# A helical minibinder against a bacterial GAF domain-containing protein

The starting design was a 91-residue minibinder whose two helices lay against loops of the target, a bacterial GAF domain-containing protein. All structures and outcomes here were computed, not measured, with each effect judged by comparing how predicted interfaces rated.

Target sequence: MLQKLQAARQERKKQTEAVGAALQEKLAPALQFSISELQIALFIKVQKAISGAKLFADDERHTYLGTIEDEFAADSIFNEFGTHGSPFSSDSIWNEFGDFGGEFSSESPFNQFSLSPPLIVKNDKIIARLTVSKFVQGSIDSNWLKSNFKY

Starting binder: NSSSSASEEALEEARKIVRALMKAFQPARDIVHDILKALKKKVDELKKAGEDKAAAKVLKILKAVRKGMKKVMAKLDEILDKIMEEAEKAN

Predicted complex (target, then binder):
């Protein structure tokens, strides 16, 4: 359910931006501001929901893949010097030749057809899966995460 | 209700088919992943040994294998999209 809603929201976000540009040229500026505010609110809502969450591989060991935190946190997937943020570590989703980052690996968030992408866990509950797949329910788009947390 | 129930059953059946296809082709993707991993290791070993021309040849093979599997995945994506599109028309 969550994955399908988030996938649908990503598709609608792209369509809304295209429609918004056309409406801005043809309709009232107040309508365009409302569309932009909804897009920002959705972004913030998702960001708050997953901030501080832990990632685990959907393998037998539930291999720890790090946290969704800022670039200075020791376990953060965005700490390029840490075990989980390095493109060269075996336990990093950023290693394109690793078991957790390879685009054809079954446990990778970048395999668009994996049925076992990583688990996003917050407060000891699985709240989503991290994947580029549009066919896995209850997911957060891996490319969205990559783009929206690099500041 | 019975129309809504039938439409929901069509969507769920399509999801089952999509998941079955995703699962069925994953072993092939796993094999390619292992091949790419081994090729990358060989590239790194050759570069470390100063064998830059040999490393470039292995890297070219690596890229060709990756490109070939990406074409297969693009075709699978088209098939899965069609399955879901047909199920959505039943709604």
């Amino acid at each position: 359910m969550l994955q399908k809603l988030q996938a649908a929201r990503q598709e609608r976000k792209k369509q809304t931006e295209a429609v918004g540009a056309a409406l801005q040229e043809k309709l009232a500026p107040a309508l365009q501001f409302s569309i932009s505010e909804l897009q920002i609110a959705l972004f913030i809502k998702v960001q708050k929901a997953i901030s501080g969450a832990k990632l685990f591989a959907d393998d037998e060991r539930h291999t720890y893949l790090g946290t969704i935190e800022d670039e200075f946190a020791a376990d953060s997937i965005f700490n390029e010097f840490g075990t989980h943020g390095s493109p060269f570590s075996s336990d990093s989703i950023w290693n394109e030749f690793g078991d957790f980052g390879g685009e054809f690996s079954s446990e990778s968030p970048f395999n668009q057809f994996s049925l076992s992408p990583p688990l996003i866990v917050k407060n000891d509950k699985i709240i989503a899966r991290l994947t580029v797949s549009k066919f896995v329910q209850g997911s957060i788009d891996s490319n969205w995460l990559k783009s929206n947390f690099k500041y | 209700n019975s129309s809504s129930s039938a439409s929901e059953e069509a969507l769920e059946e399509a999801r089952k088919i999509v998941r079955a296809l995703m699962k069925a082709f994953q072993p092939a993707r796993d094999i390619v992943h292992d091949i790419l991993k081994a090729l990358k290791k060989k590239v790194d070993e050759l570069k470390k040994a100063g064998e830059d021309k040999a490393a470039a040849k292995v890297l070219k093979i690596l890229k060709a294998v990756r490109k070939g599997m990406k074409k297969v995945m693009a075709k699978l994506d088209e098939i899965l999209d069609k399955i879901m599109e047909e199920a959505e028309k039943a709604n």

The helices gathered around the target's F104 and F113, with the binder's M73 touching both. At one end, the binder's V18, M22 and L80 covered target F135; at the other, its K40, L62 and R66 met target F97. Salt bridges ran to target E96, D99 and K134. Every replacement below was made in the binder, on the current lead, initially this design.

Round 1. D30R/L36F/M73S/L80F sent computed binding sharply down, and no reliable pose emerged. In the lead, L36 had rested on target F104, M73 on target F104, Q112 and F113, and L80 on target F113 and F135; D30 was peripheral. Serine probably left a hollow while the new rings crowded their neighbours, though these effects could not be separated.

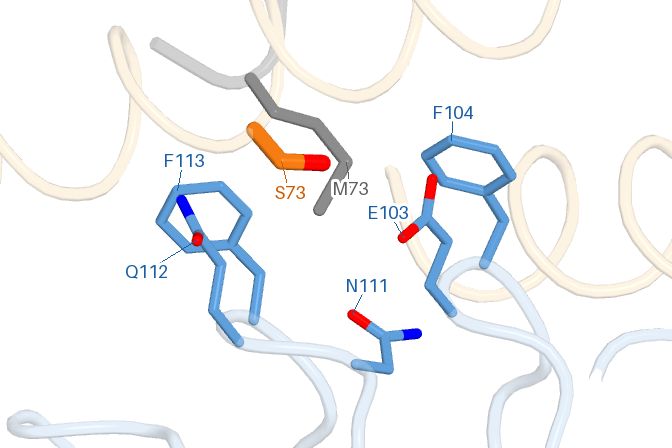
M73S, laid onto the earlier pose near target F104, Q112 and F113, with the old side chain gray, the new one orange and target residues blue. Throughout, dashed lines are the polar contacts of just the one model drawn; the text follows the consensus of the predictions, so the two can differ.

Round 2. With R15E/M22I/M69L/D77Q, computed binding fell steeply and the binder's placement became uncertain. R15 had only grazed the target, but M22 had lain against target F113, L115 and F135, and M69 against target F104. Branched side chains may fit these spaces less well than flexible methionine, and glutamine lacked the charge that had paired D77 with target K134.

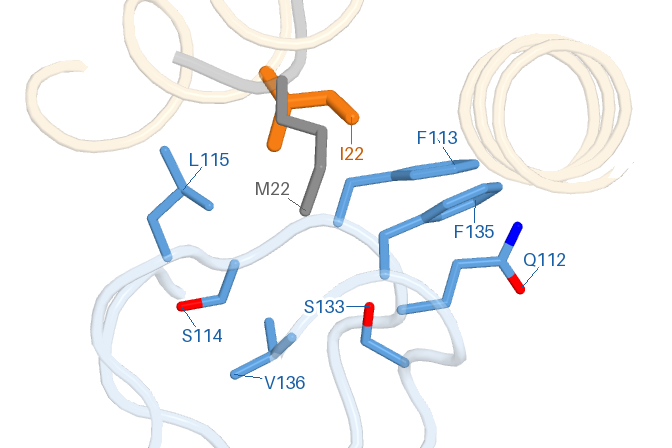
M22I, laid onto the earlier pose near target F113, L115 and F135.

Round 3. V18A/H33Q/M69I/M73R lowered computed binding greatly, leaving no dependable pose. Alanine shortened the side chain facing target F135, and glutamine removed a histidine that had hydrogen-bonded to target D99 and touched target F104. Both methionines beside that same ring were also gone, one exchanged for a charge that would be costly to bury.

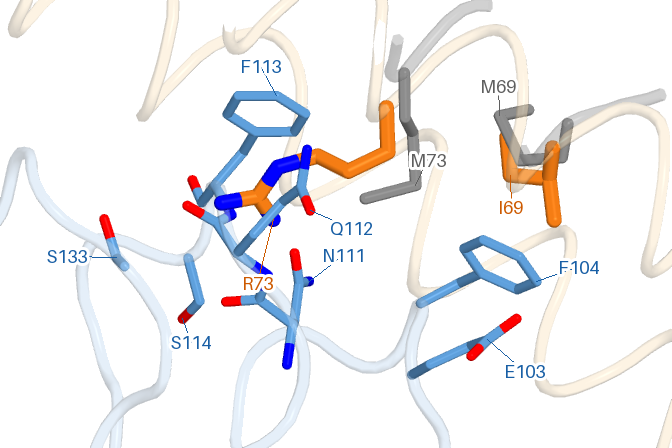
M73R and M69I, laid onto the earlier pose near target F104 and F113.

Round 4. D30S/L62E/R66N/K70R brought a large drop in computed binding, with no convincing pose. L62 and R66 had lain against target F97, R66 also pairing with target E96, while K70 had touched target F104. Trading a hydrophobic residue for an acid and losing a positive charge plausibly made a poor match for this aromatic, acidic loop.

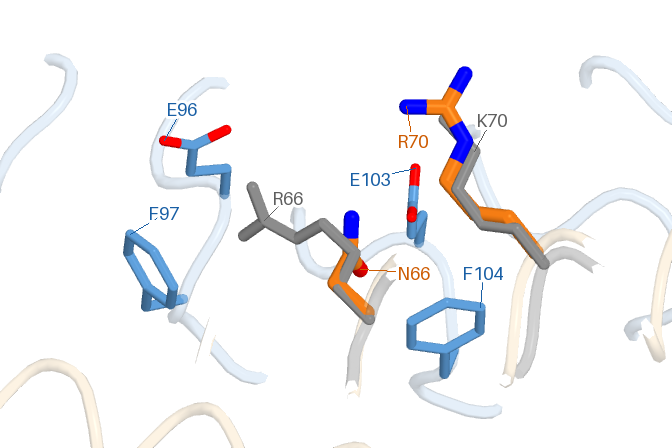
K70R and R66N, laid onto the earlier pose near target E96, F97, E103 and F104.

Round 5. After R29K/K40N/K70E, computed binding was far down, and the binder sat differently. R29 had touched target F104 and F113 and hydrogen-bonded to the latter's backbone; K29 instead met target E96 and F97. Position 40 moved from target F97 to F104, and E70 ended up near the like charge of target D99. The charge reversal may have disfavored the original arrangement.

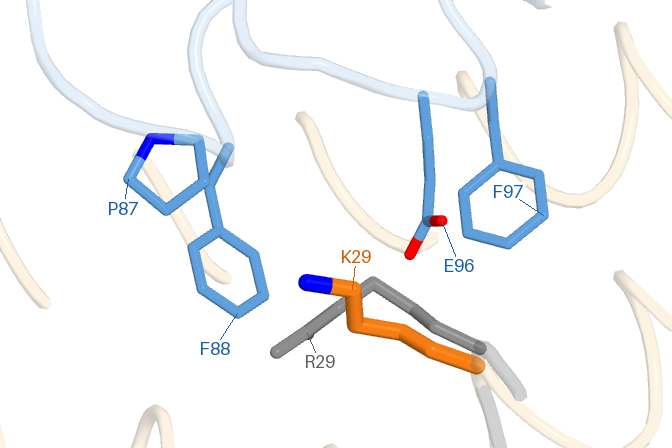
R29K, with the old binder laid onto the new pose, near target E96 and F97.

Round 6. M22G/D30S/K40Q/M73R cut computed binding heavily, and the model could not place the binder with confidence. Glycine, a poor helix former, removed the side chain that had bridged target F113, L115 and F135. Arginine again put charge at position 73, and glutamine shortened the reach toward target F97.

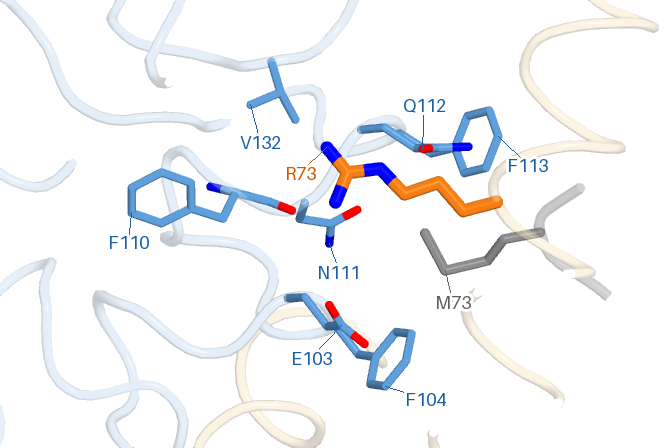
M73R, laid onto the earlier pose near target F104, Q112 and F113.

Round 7. Computed binding went far down with R19H/K40R/L62H/M73F, which gave no trustworthy pose. R19 had leaned on target L115, and K40 and L62 on target F97. Phenylalanine kept position 73 hydrophobic, but a rigid ring may not have fitted between target F104 and F113; the other replacements could equally have been responsible.

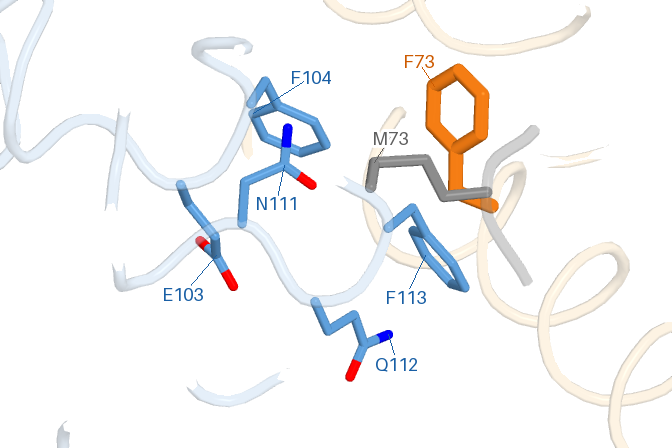
M73F near target F104, Q112 and F113.

Round 8. E9K/M22A/R29K/E78K drove computed binding sharply down and left the pose unresolved. Neither glutamate had held a steady target contact. Suspicion therefore fell on alanine, too short to fill M22's space, and on lysine, which could not reproduce R29's broad hydrogen-bonding head beside target F113.

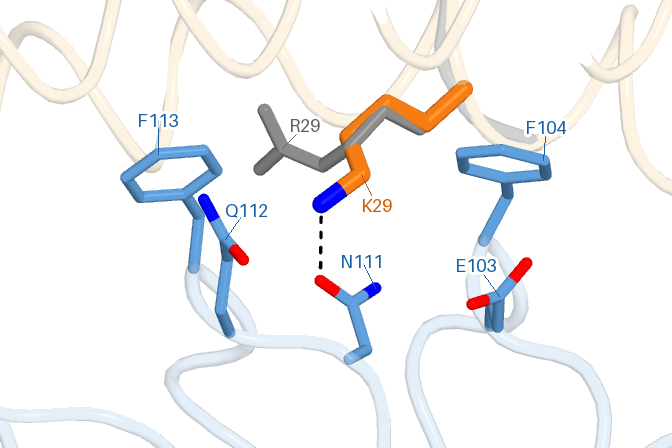
R29K near target F104, N111 and F113.

Round 9. R29M/D34N/D81N sent computed binding sharply up, and the variant became the current lead. M29 gave up the hydrogen bond to the backbone of target F113 but nestled against target F104, N111 and F113, and the binder's F25 now reached F113 too. N81 hydrogen-bonded to target K134 in place of a salt bridge, while position 34 stayed clear of the target. An uncharged residue at 29 may have suited the aromatic surroundings, though no variant tested it alone.

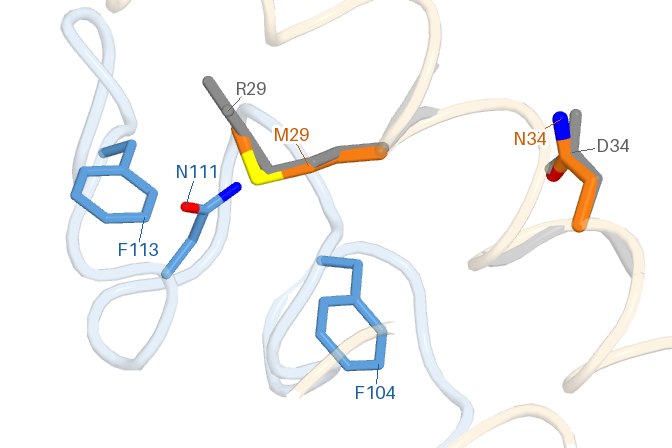
R29M and D34N, shown with target F104, N111 and F113.

Round 10. A6E/E51K/A90V left computed binding essentially level, and the lead was unchanged. None of these positions, in the first helix and in loops, touched the target steadily before or after, which probably explains the indifference.

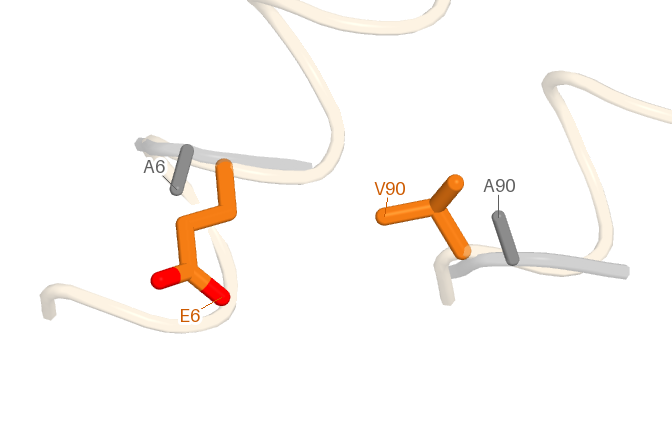
A90V and A6E, with no target residue close enough to draw.

Round 11. With M29Q/E51K/L59N/A90V, computed binding went up, making this the current lead. Q29 still lay against target F104, no longer touched target F113, and hydrogen-bonded to target N111. The other positions made no steady target contact, and E51K and A90V had appeared in the neutral round 10. Glutamine's uncharged amide was thus the likeliest source of the gain, although L59N could have acted indirectly.

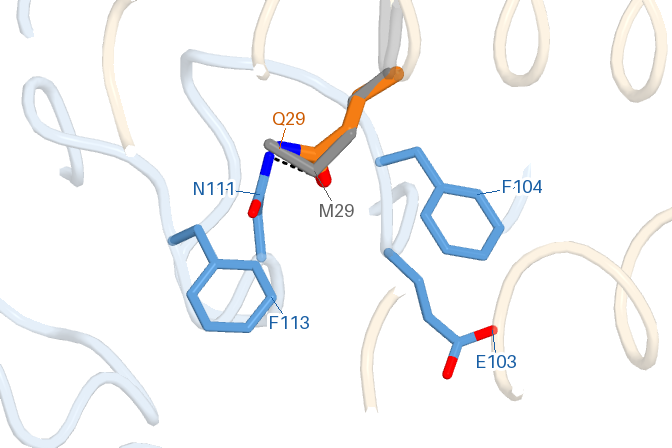
M29Q near target F104, N111 and F113.

Round 12. K23E/R66K/L76K/L80V pulled computed binding far down, with no credible pose. K23 had scarcely met the target, whereas R66 in this lead paired with both target E96 and E103, something lysine might struggle to match. L76K introduced charge where leucine had covered target F113, and L80V shortened the side chain against target F113 and F135.

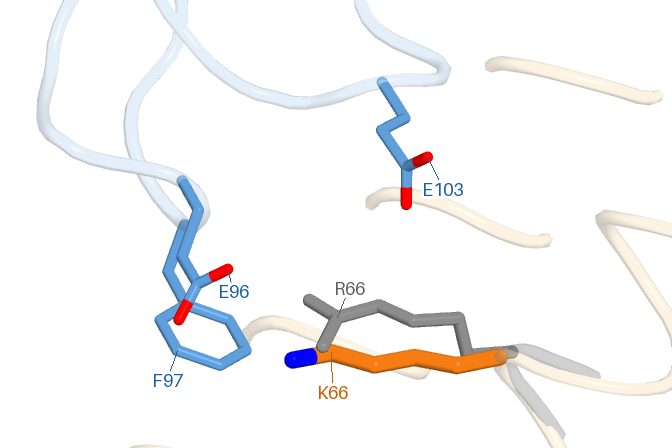
R66K, laid onto the earlier pose near target E96, F97 and E103.

Round 13. M22L/H33Y/M73V/D77W produced a steep fall in computed binding and no settled pose. Positions 22 and 73 stayed hydrophobic, so shape may have mattered there as well as greasiness. Larger rings also replaced H33, the hydrogen-bond partner of target D99, and D77, the salt-bridge partner of target K134.

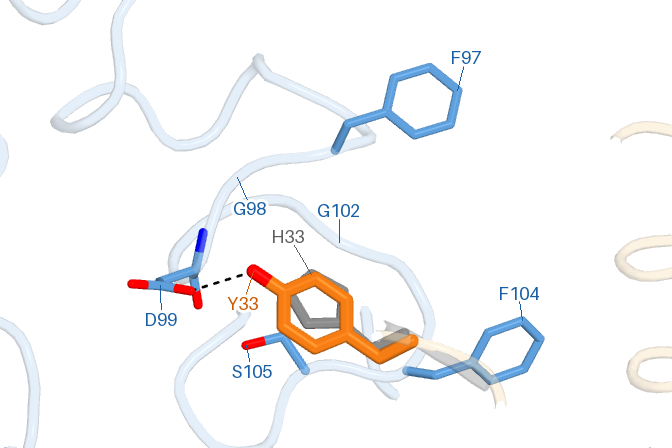
H33Y near target D99, F104 and S105.

Round 14. Q26N/R66Q/L76S/L80A took computed binding down by a wide margin. The shorter N26 lost glutamine's hydrogen bonds to target N111 and the backbone of target F104, and Q66 lost the salt bridges to target E96 and E103. S76 still touched target F113, but A80 kept only target F135, and the binder's M73 slipped off target Q112. New hydrogen bonds from the binder's D30 to target S106, and its H33 to the backbone of target G98, apparently did not compensate.

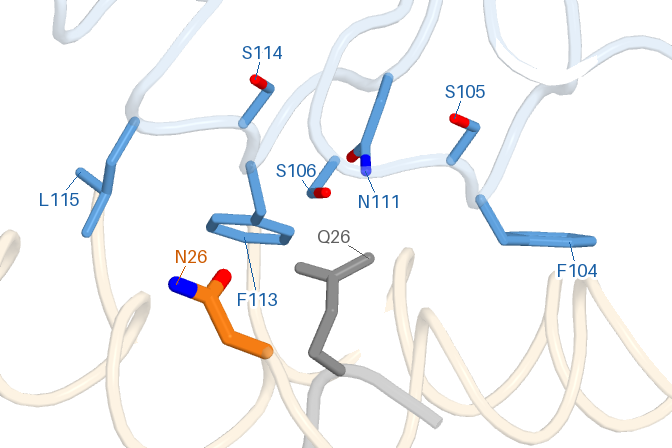
Q26N near target F104, S106 and N111.

Round 15. Under V18A/L36D/K40W/M73L, computed binding went down. A18 no longer reached target F135, and D36 left target F104 for F97, which W40 touched as lysine had. L73 held target F104 and F113 but lost Q112. Elsewhere, the binder's F25 parted from target F113 and its R66 lost the salt bridge to target E96. Thinner hydrophobic cover was a plausible cause.

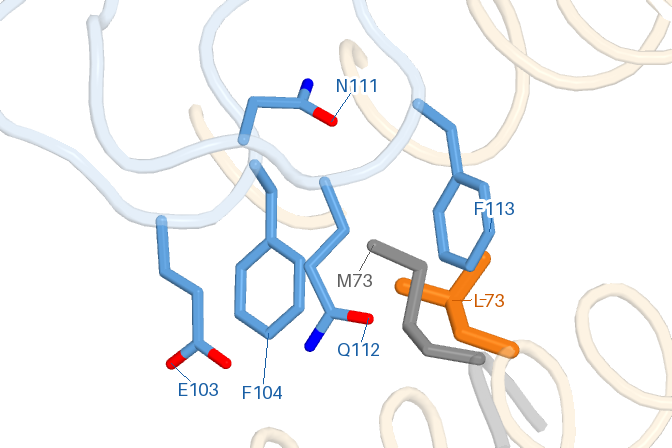
M73L near target F104, Q112 and F113.

The best design overall came from round 11 and carried R29Q/D34N/E51K/L59N/D81N/A90V relative to the start. Its computed binding was far above the starting design's, and its interface was predicted with confidence.

Final binder: NSSSSASEEALEEARKIVRALMKAFQPAQDIVHNILKALKKKVDELKKAGKDKAAAKVNKILKAVRKGMKKVMAKLDEILNKIMEEAEKVN

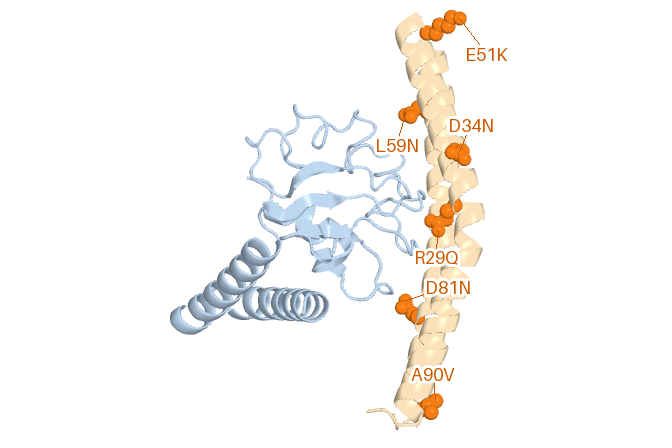
The whole final complex, with the target pale blue, the binder pale orange and side chains that differ from the start as orange spheres.

The predictions favor a binder that wraps the target's phenylalanines in well-fitted hydrophobic side chains. In the best design, binder V32, L36, M69 and M73 covered target F104; binder M22, F25, M73, L76 and L80 covered target F113; binder V18, M22 and L80 covered target F135; and binder L62, with the long chains of K40 and R66, met target F97. Every variant that replaced methionine at 22, 69 or 73 fared worse, though always with other replacements present.

Around that core, the predictions favor an uncharged residue at binder position 29, with glutamine in the best design joining Q26 in hydrogen-bonding to target N111. They also favor keeping binder H33 and K37 against target D99, binder R66 and K70 against the acidic E96 and E103 of the target, and binder D77 against target K134. They argue against shrinking or charging the hydrophobic core, forcing large rings into it, or setting acids against the target's acidic loop.